Target, the HTH-like domain-containing protein from Thalassospira marina: MNERDLVNVLNEMYEGAASGEAAVMVHLFGIKYANQIKAADTSPSRLAKLSNVPDSYGVEINKGVNLSKFVSVK

Starting antibody Fv, with VH and VL each numbered sequentially: VH: EVHLVESGGGLVQPGRSLRLSCAASGFTLSISNMHWVRQAPGKGLEWVSDIQANEIYIGYADSVKGRFTVSRDNAKNSLYLQMNSLRGEDTAIYYCAKLSPFPFFGIGSGFNVWGQGTTVTVSS VL: DIQMTQSPILLSASVGDRVTITCRASQSPDRPLNWYQQRTNGSPRLLIYATSNLQSGVPSRFSGSGSGTDFTLTINSLQPDDEADYYCQQLGSTPGITFGAGTRLEIK

The predicted pose of the binder on its target:
Amino acid sequence: MNERDLVNVLNEMYEGAASGEAAVMVHLFGIKYANQIKAADTSPSRLAKLSNVPDSYGVEINKGVNLSKFVSVK
Amino acid sequence: EVHLVESGGGLVQPGRSLRLSCAASGFTLSISNMHWVRQAPGKGLEWVSDIQANEIYIGYADSVKGRFTVSRDNAKNSLYLQMNSLRGEDTAIYYCAKLSPFPFFGIGSGFNVWGQGTTVTVSS
Amino acid sequence: DIQMTQSPILLSASVGDRVTITCRASQSPDRPLNWYQQRTNGSPRLLIYATSNLQSGVPSRFSGSGSGTDFTLTINSLQPDDEADYYCQQLGSTPGITFGAGTRLEIK
Repeated sequence: MNERDLVNVLNEMYEGAASGEAAVMVHLFGIKYANQIKAADTSPSRLAKLSNVPDSYGVEINKGVNLSKFVSVK
Repeated sequence: EVHLVESGGGLVQPGRSLRLSCAASGFTLSISNMHWVRQAPGKGLEWVSDIQANEIYIGYADSVKGRFTVSRDNAKNSLYLQMNSLRGEDTAIYYCAKLSPFPFFGIGSGFNVWGQGTTVTVSS
Repeated sequence: DIQMTQSPILLSASVGDRVTITCRASQSPDRPLNWYQQRTNGSPRLLIYATSNLQSGVPSRFSGSGSGTDFTLTINSLQPDDEADYYCQQLGSTPGITFGAGTRLEIK
């Protein structure tokens, strides 16, 4: 997956989130795609900037990436 | 409930211009991975163009690069294809389609939503 | 770009038959392969995504398999409504999307 693909998935997950679950979906994105983010030579901050999520959600992506060391998505 | 409707096709002479429209309903176009795909008479499917979030990611097939321009109007939830310097080989049905780039939470990857198409004929 | 070669170009079969359509990539795709159906005067319809996954609403008589450069679409117990054109598609990094040339399936 490249940066363009990651931005597309992030937008889909964010827009598809149920009411009150936007931050949850962004955390799940960071958990599931942590390795792909590292391999794509990009960052949580850059992905948030390139997407339609609020720029501050770079922090939420990064929390998901950090959680990926300990948890996985069902 | 999710629908795409193409319009703006017609008969035009070579070298002329035409603008296609795609009206979306049931989803937010501005964050969707939207594509144009065409099909020449009696032929297969050919990818033409895409436009993605923030319009930073825009792509064209080599056959149309420099002649076609994809754009959107978020207020109208609409996608456009401006076709300049039209040639006979551009004669086709033009579809707009929504791409889901990755399977997640029951959403399959691929072109999940297609319009009915609009016909462009380029002939002298 | 990855070229997708479909075979056969034309397939004629009877209701109840099992048919197989193959797709060969010129090199191993980075992304999984998809299959589409297009009936006469219809728009394309996603059947199989990511090589072997059935799209919602598609009958279970459709299945996909393959790896590397060789992929197949199988239709078990062919029905009259299966008369259509079928396309494979590699879903690469955009703009690297390519379709096979198609297979026309005719029902006797």

All structures and binding effects here are computed predictions, not experimental measurements.

## VH positions 58 and 104

What does VH I58E + F104A do? Predicted affinity is about the same, and the starting design remains the incumbent.

In CDR-H2, position 58 only grazes target R4 with either side chain. In CDR-H3, alanine gives up the faint contacts of F104 with target M13, M25, K32 and Y33. Elsewhere, VL gains hydrogen bonds to target Q36 and D5 while VH N54 loses one to the backbone of target S51, so the changes may offset each other.

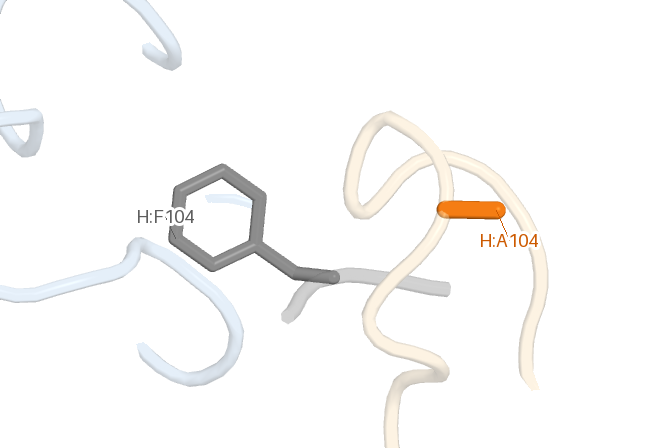
VH F104A, with no target residue near enough to draw; close-ups show old side chains in gray, new ones in orange and target residues in blue. Dashes in these pictures mark polar contacts in a single prediction; the text counts only contacts that most of the models share.

## VH position 31

How does VH I31A fare in CDR-H1? It leaves predicted affinity essentially unchanged and is not carried forward.

The isoleucine rests against target E15. The mutant's placement on the target is uncertain, so we cannot say what alanine does there.

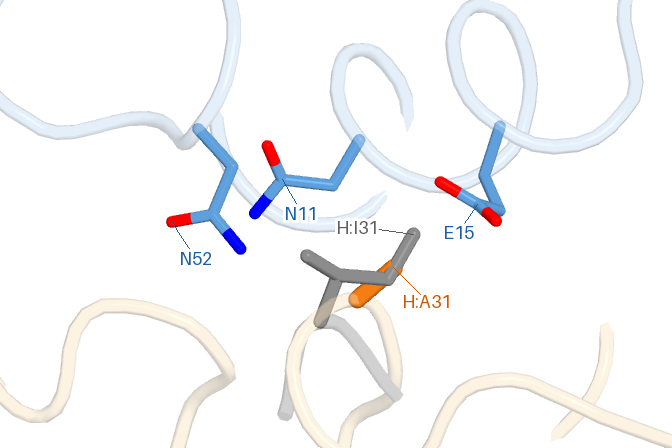
VH I31A laid onto the earlier design's pose, with target N11, E15 and N52.

## VH positions 33, 101 and 105

What happens with VH N33E + P101V + F105I? Predicted affinity increases sharply, and this mutant becomes the incumbent.

In CDR-H1, N33 only brushes target N8, whereas glutamate hydrogen-bonds to it and forms a salt bridge with target R4. In CDR-H3, valine nestles against target N8, V9 and E12, where proline had no steady contact, and I105 drops the phenylalanine's slight touch on target M25 and L28.

The pose also shifts, bringing VH Q52 onto target R4 and V7. Charge pairing and a closer fit plausibly both help, but no mutation can be credited alone.

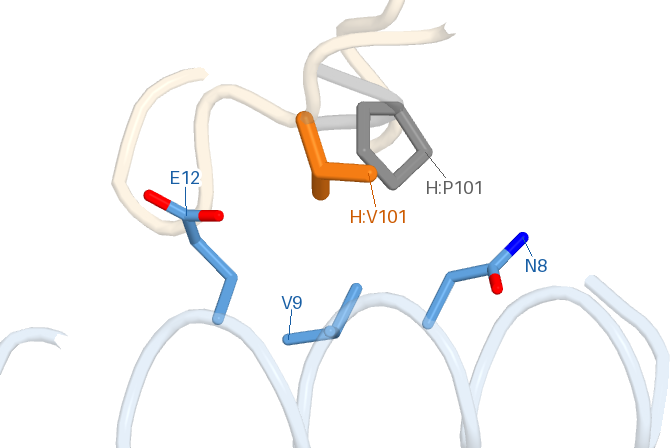
VH P101V beside target N8, V9 and E12.

## VH positions 52 and 57

What is the effect of VH Q52S + Y57F in CDR-H2? The mutant is a poorer predicted binder, so the incumbent stays.

Q52 hydrogen-bonds to target N8 and the backbone of R4, and lies against V7. The shorter serine keeps none of this. Phenylalanine still covers target R4 but lacks the hydroxyl that bonds to E3. Either loss could matter, and a new contact between VH F104 and target K32 does not compensate.

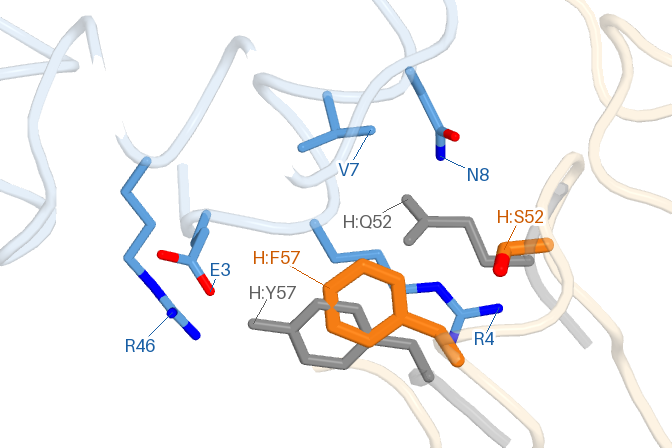
VH Q52S + Y57F with target E3, R4, V7, N8 and R46.

## VH position 57

And VH Y57Q on its own? Predicted affinity is lower than the incumbent's, and tyrosine is retained.

Glutamine stays against target R4 but, although polar, does not reproduce the hydrogen bond to E3. Nearby VH Q52 also loses its hold on target V7 and N8. The tyrosine may supply both the reach to E3 and support for the loop.

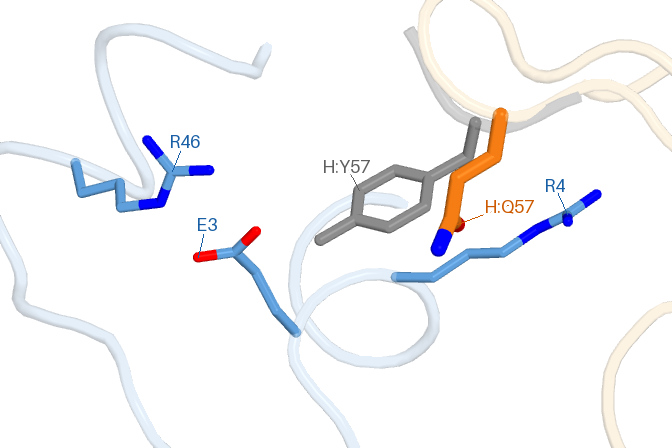
VH Y57Q with target E3, R4 and R46.

## VH position 99

What does VH L99N do at the base of CDR-H3? It is computed to be unfavorable and is set aside.

Leucine makes only glancing contact with target N8, and asparagine has no stable contact. VH F104 gains target K32 while VH Q52 slips off V7. These small changes explain little, though leucine may help position the loops.

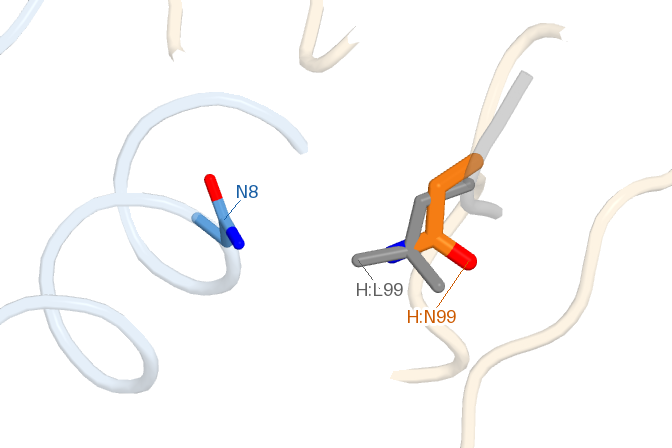
VH L99N near target N8.

## VL position 93

How does VL S93T in CDR-L3 compare? Predicted affinity hardly moves, and the incumbent is unchanged.

Serine and threonine both just skim target N2, so the extra methyl group appears to find nothing useful.

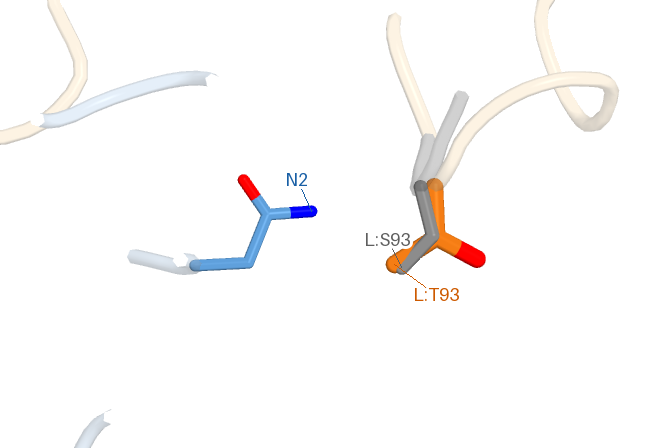
VL S93T near target N2.

## VH position 53

What comes of VH A53N in CDR-H2? This mutant is a better predicted binder and takes over as the incumbent.

Alanine scarcely reaches target N11. Asparagine hydrogen-bonds to target N11, N52 and the backbone of L50. Its amide can both donate and accept, which likely suits this polar spot where a helix lies beside a loop. Its neighbors settle in too, VH Q52 against target R4 and VH N54 against target L50.

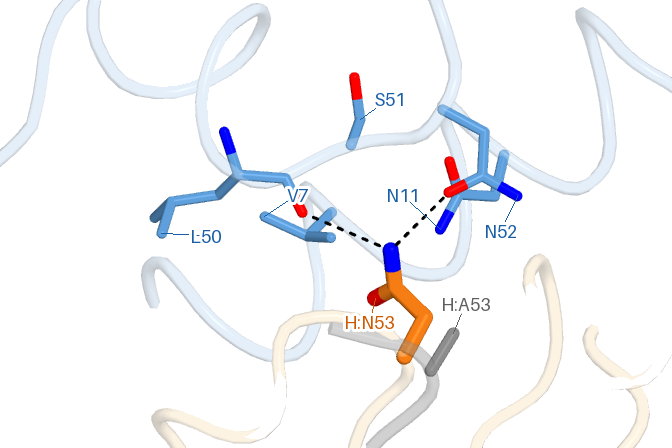
VH A53N among target V7, N11, L50, S51 and N52.

## VH position 100

What about VH S100K in CDR-H3? Predicted affinity is higher, and the lysine joins the incumbent.

Serine has no lasting contact with the target. Lysine lays its long chain along target E12 and forms a salt bridge with it. Reach and complementary charge together probably account for the gain.

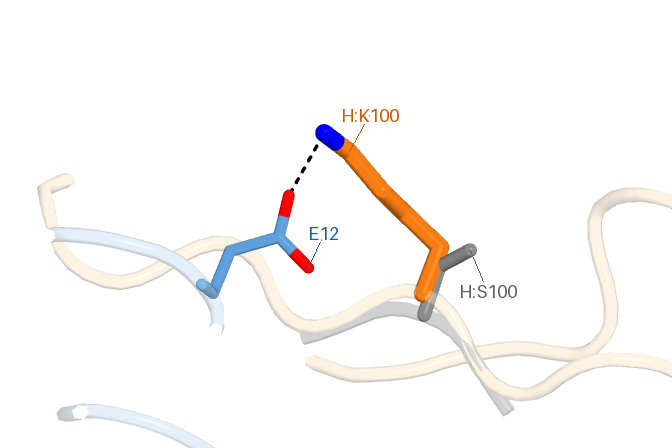
VH S100K beside target E12.

## Arginine at VH position 57

How does VH Y57R perform? Predicted affinity decreases, so the mutation is dropped.

Arginine might seem a natural partner for target E3, but no salt bridge appears. It keeps contact with target R4, a like charge, and loses the tyrosine's hydrogen bond and packing with E3. VH N54 and F104 also let go of target L50 and M25, respectively. As with glutamine, the missing bond to E3 is a plausible cause.

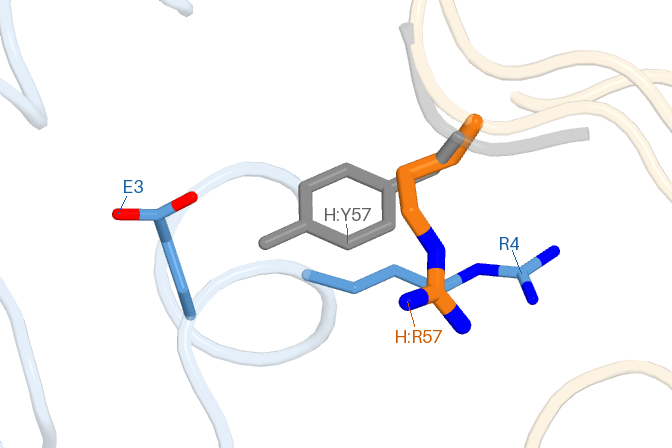
VH Y57R with target E3 and R4.

## VH positions 33 and 99

Where does VH E33G + L99K land? Its predicted affinity is far lower, and the incumbent stands.

Glycine erases the salt bridge to target R4 along with the hydrogen bond and packing at N8. Lysine, like leucine, merely brushes target N8. In CDR-H2, contacts with target V7 and L50 also disappear. Losing glutamate is the more visible damage, but replacing L99 was already unfavorable once, so both may contribute.

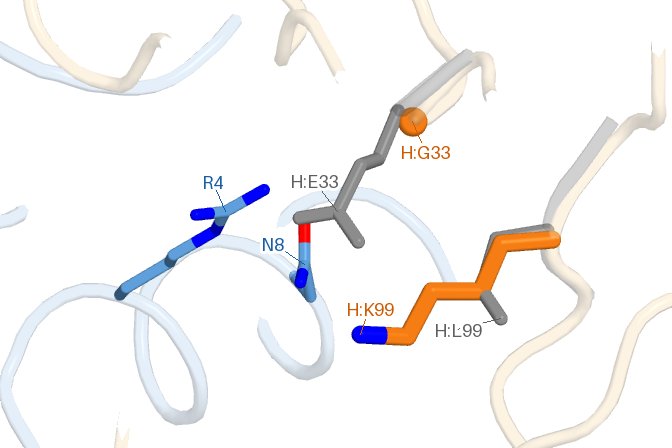
VH E33G + L99K with target R4 and N8.

## VH position 103, VL positions 31 and 94

What follows from VH P103W with VL R31T + T94V? The combination is computed to be unfavorable and goes no further.

In CDR-H3, tryptophan keeps proline's contact with target M13 and backbone hydrogen bond to Y33, trading E12 for M25 and K32. Meanwhile VH F104 loses target M13 and M25, so the new ring may simply displace its neighbor. VL T31, in CDR-L1, cannot make arginine's salt bridge to target D5, and VL V94, in CDR-L3, lacks the hydroxyl that bonded to target R4. These costs cannot be separated.

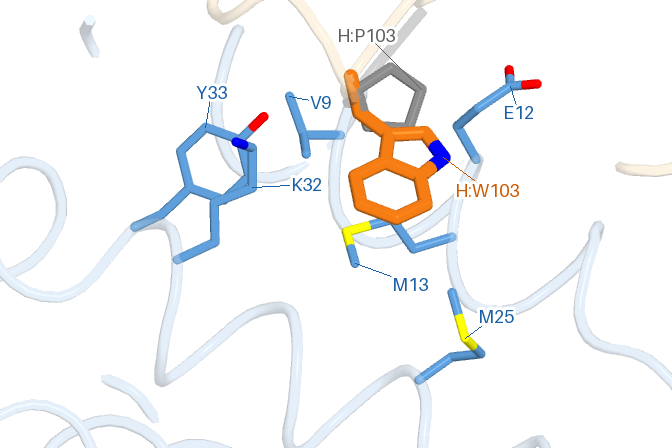
VH P103W with target V9, E12, M13, M25, K32 and Y33.

## VH positions 31 and 107

What does VH I31A + I107P bring? Predicted affinity increases, making this the new incumbent.

Alanine still touches target E15 but gives up isoleucine's contact with target N52. In CDR-H3, proline keeps target M1 and adds Y33, while VH V101 gains a backbone hydrogen bond to target E12. Proline may steady the loop in a useful shape. I31A alone made little difference earlier, which hints at I107P, but that was in another background with an uncertain pose.

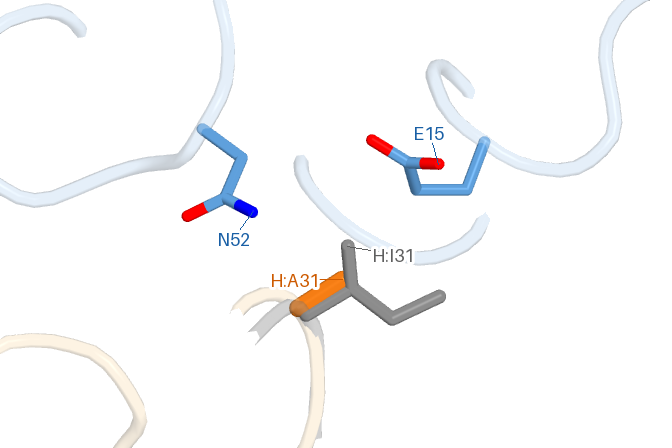
VH I31A near target E15 and N52.

## VH positions 30, 33 and 107

How does VH S30R + E33Q + P107E turn out? Predicted affinity is about level, and the incumbent is kept.

In CDR-H1, arginine preserves a side-chain hydrogen bond to target N52 and adds packing, but loses serine's backbone bond. Glutamine retains the contacts with target N8 and holds R4 by a hydrogen bond instead of a salt bridge. VH E107 exchanges target M1 and Y33 for a salt bridge with K32, and VH P103 leaves target E12. Gains and losses may cancel, so this does not show that glutamine equals glutamate.

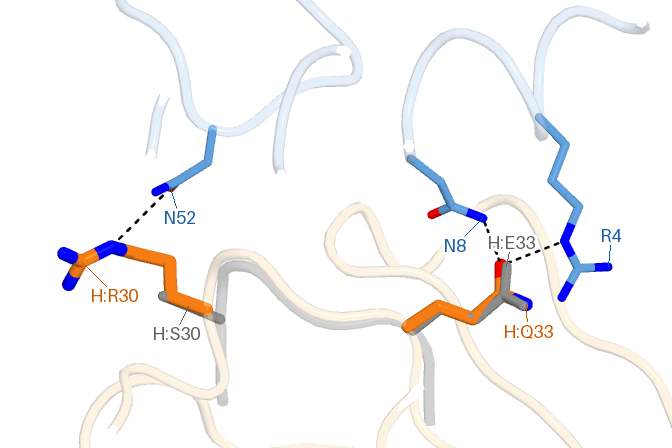
VH S30R + E33Q with target R4, N8 and N52.

## VH positions 52 and 57 revisited

What does VH Q52S + Y57F do in the current background? The mutant is a much poorer predicted binder and is not adopted.

Again serine abandons target R4, V7 and N8, and phenylalanine loses E3. This time VH E33 also loses its packing with target N8, and VH N53 and N54 come away from target L50. The larger penalty suggests that these contacts now depend on one another.

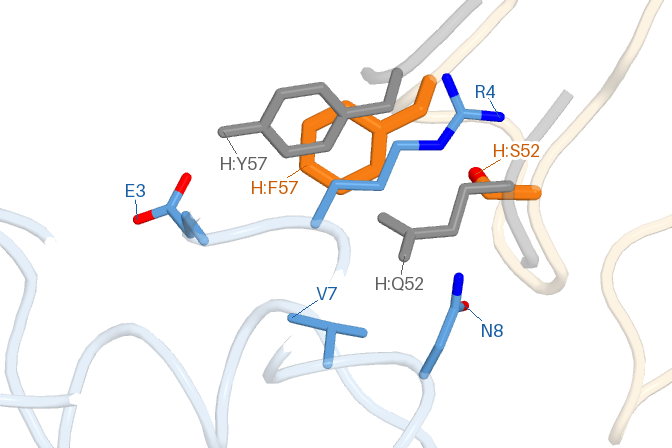
VH Q52S + Y57F with target E3, R4, V7 and N8.

## What the target wants

The best design carries VH I31A + N33E + A53N + S100K + P101V + F105I + I107P, with VL unchanged. Its predicted affinity is far higher than the starting design's, and its modelled interface is confident.

Final sequence: VH: EVHLVESGGGLVQPGRSLRLSCAASGFTLSASEMHWVRQAPGKGLEWVSDIQNNEIYIGYADSVKGRFTVSRDNAKNSLYLQMNSLRGEDTAIYYCAKLKVFPFIGPGSGFNVWGQGTTVTVSS VL: DIQMTQSPILLSASVGDRVTITCRASQSPDRPLNWYQQRTNGSPRLLIYATSNLQSGVPSRFSGSGSGTDFTLTINSLQPDDEADYYCQQLGSTPGITFGAGTRLEIK

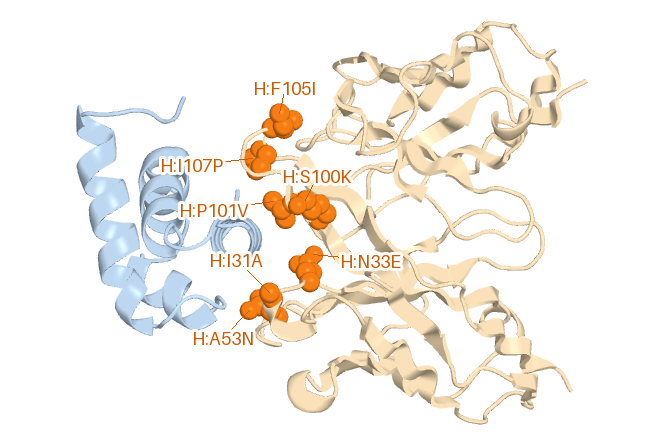
The final complex, with the target pale blue, the binder pale orange and side chains that differ from the start as orange spheres.

The predictions favor matching the charged, polar helix that runs from target E3 to E15. Target R4 pairs with acidic VH E33 and D50, target E12 with VH K100, and target D5 with VL R31. Amides suit VH 52 and 53: glutamine reaches target N8 and the R4 backbone, while asparagine links target N11 to the L50 to N52 loop. VH 57 favors tyrosine, with its ring against target R4 and its hydroxyl on E3.

Nonpolar CDR-H3 residues complete the modelled fit, with VH V101 against the helix, P103 and F104 around target M13, and P107 against target M1 and Y33. VH 31 can be small, and serine or threonine serves at VL 93.

The predictions argue against replacing VH Y57 or L99, even though the leucine hardly meets the target. With less certainty, because these mutations came in groups, they also disfavor shrinking VH E33 or Q52, enlarging VH P103, and stripping VL of its polar contacts with target R4 and D5.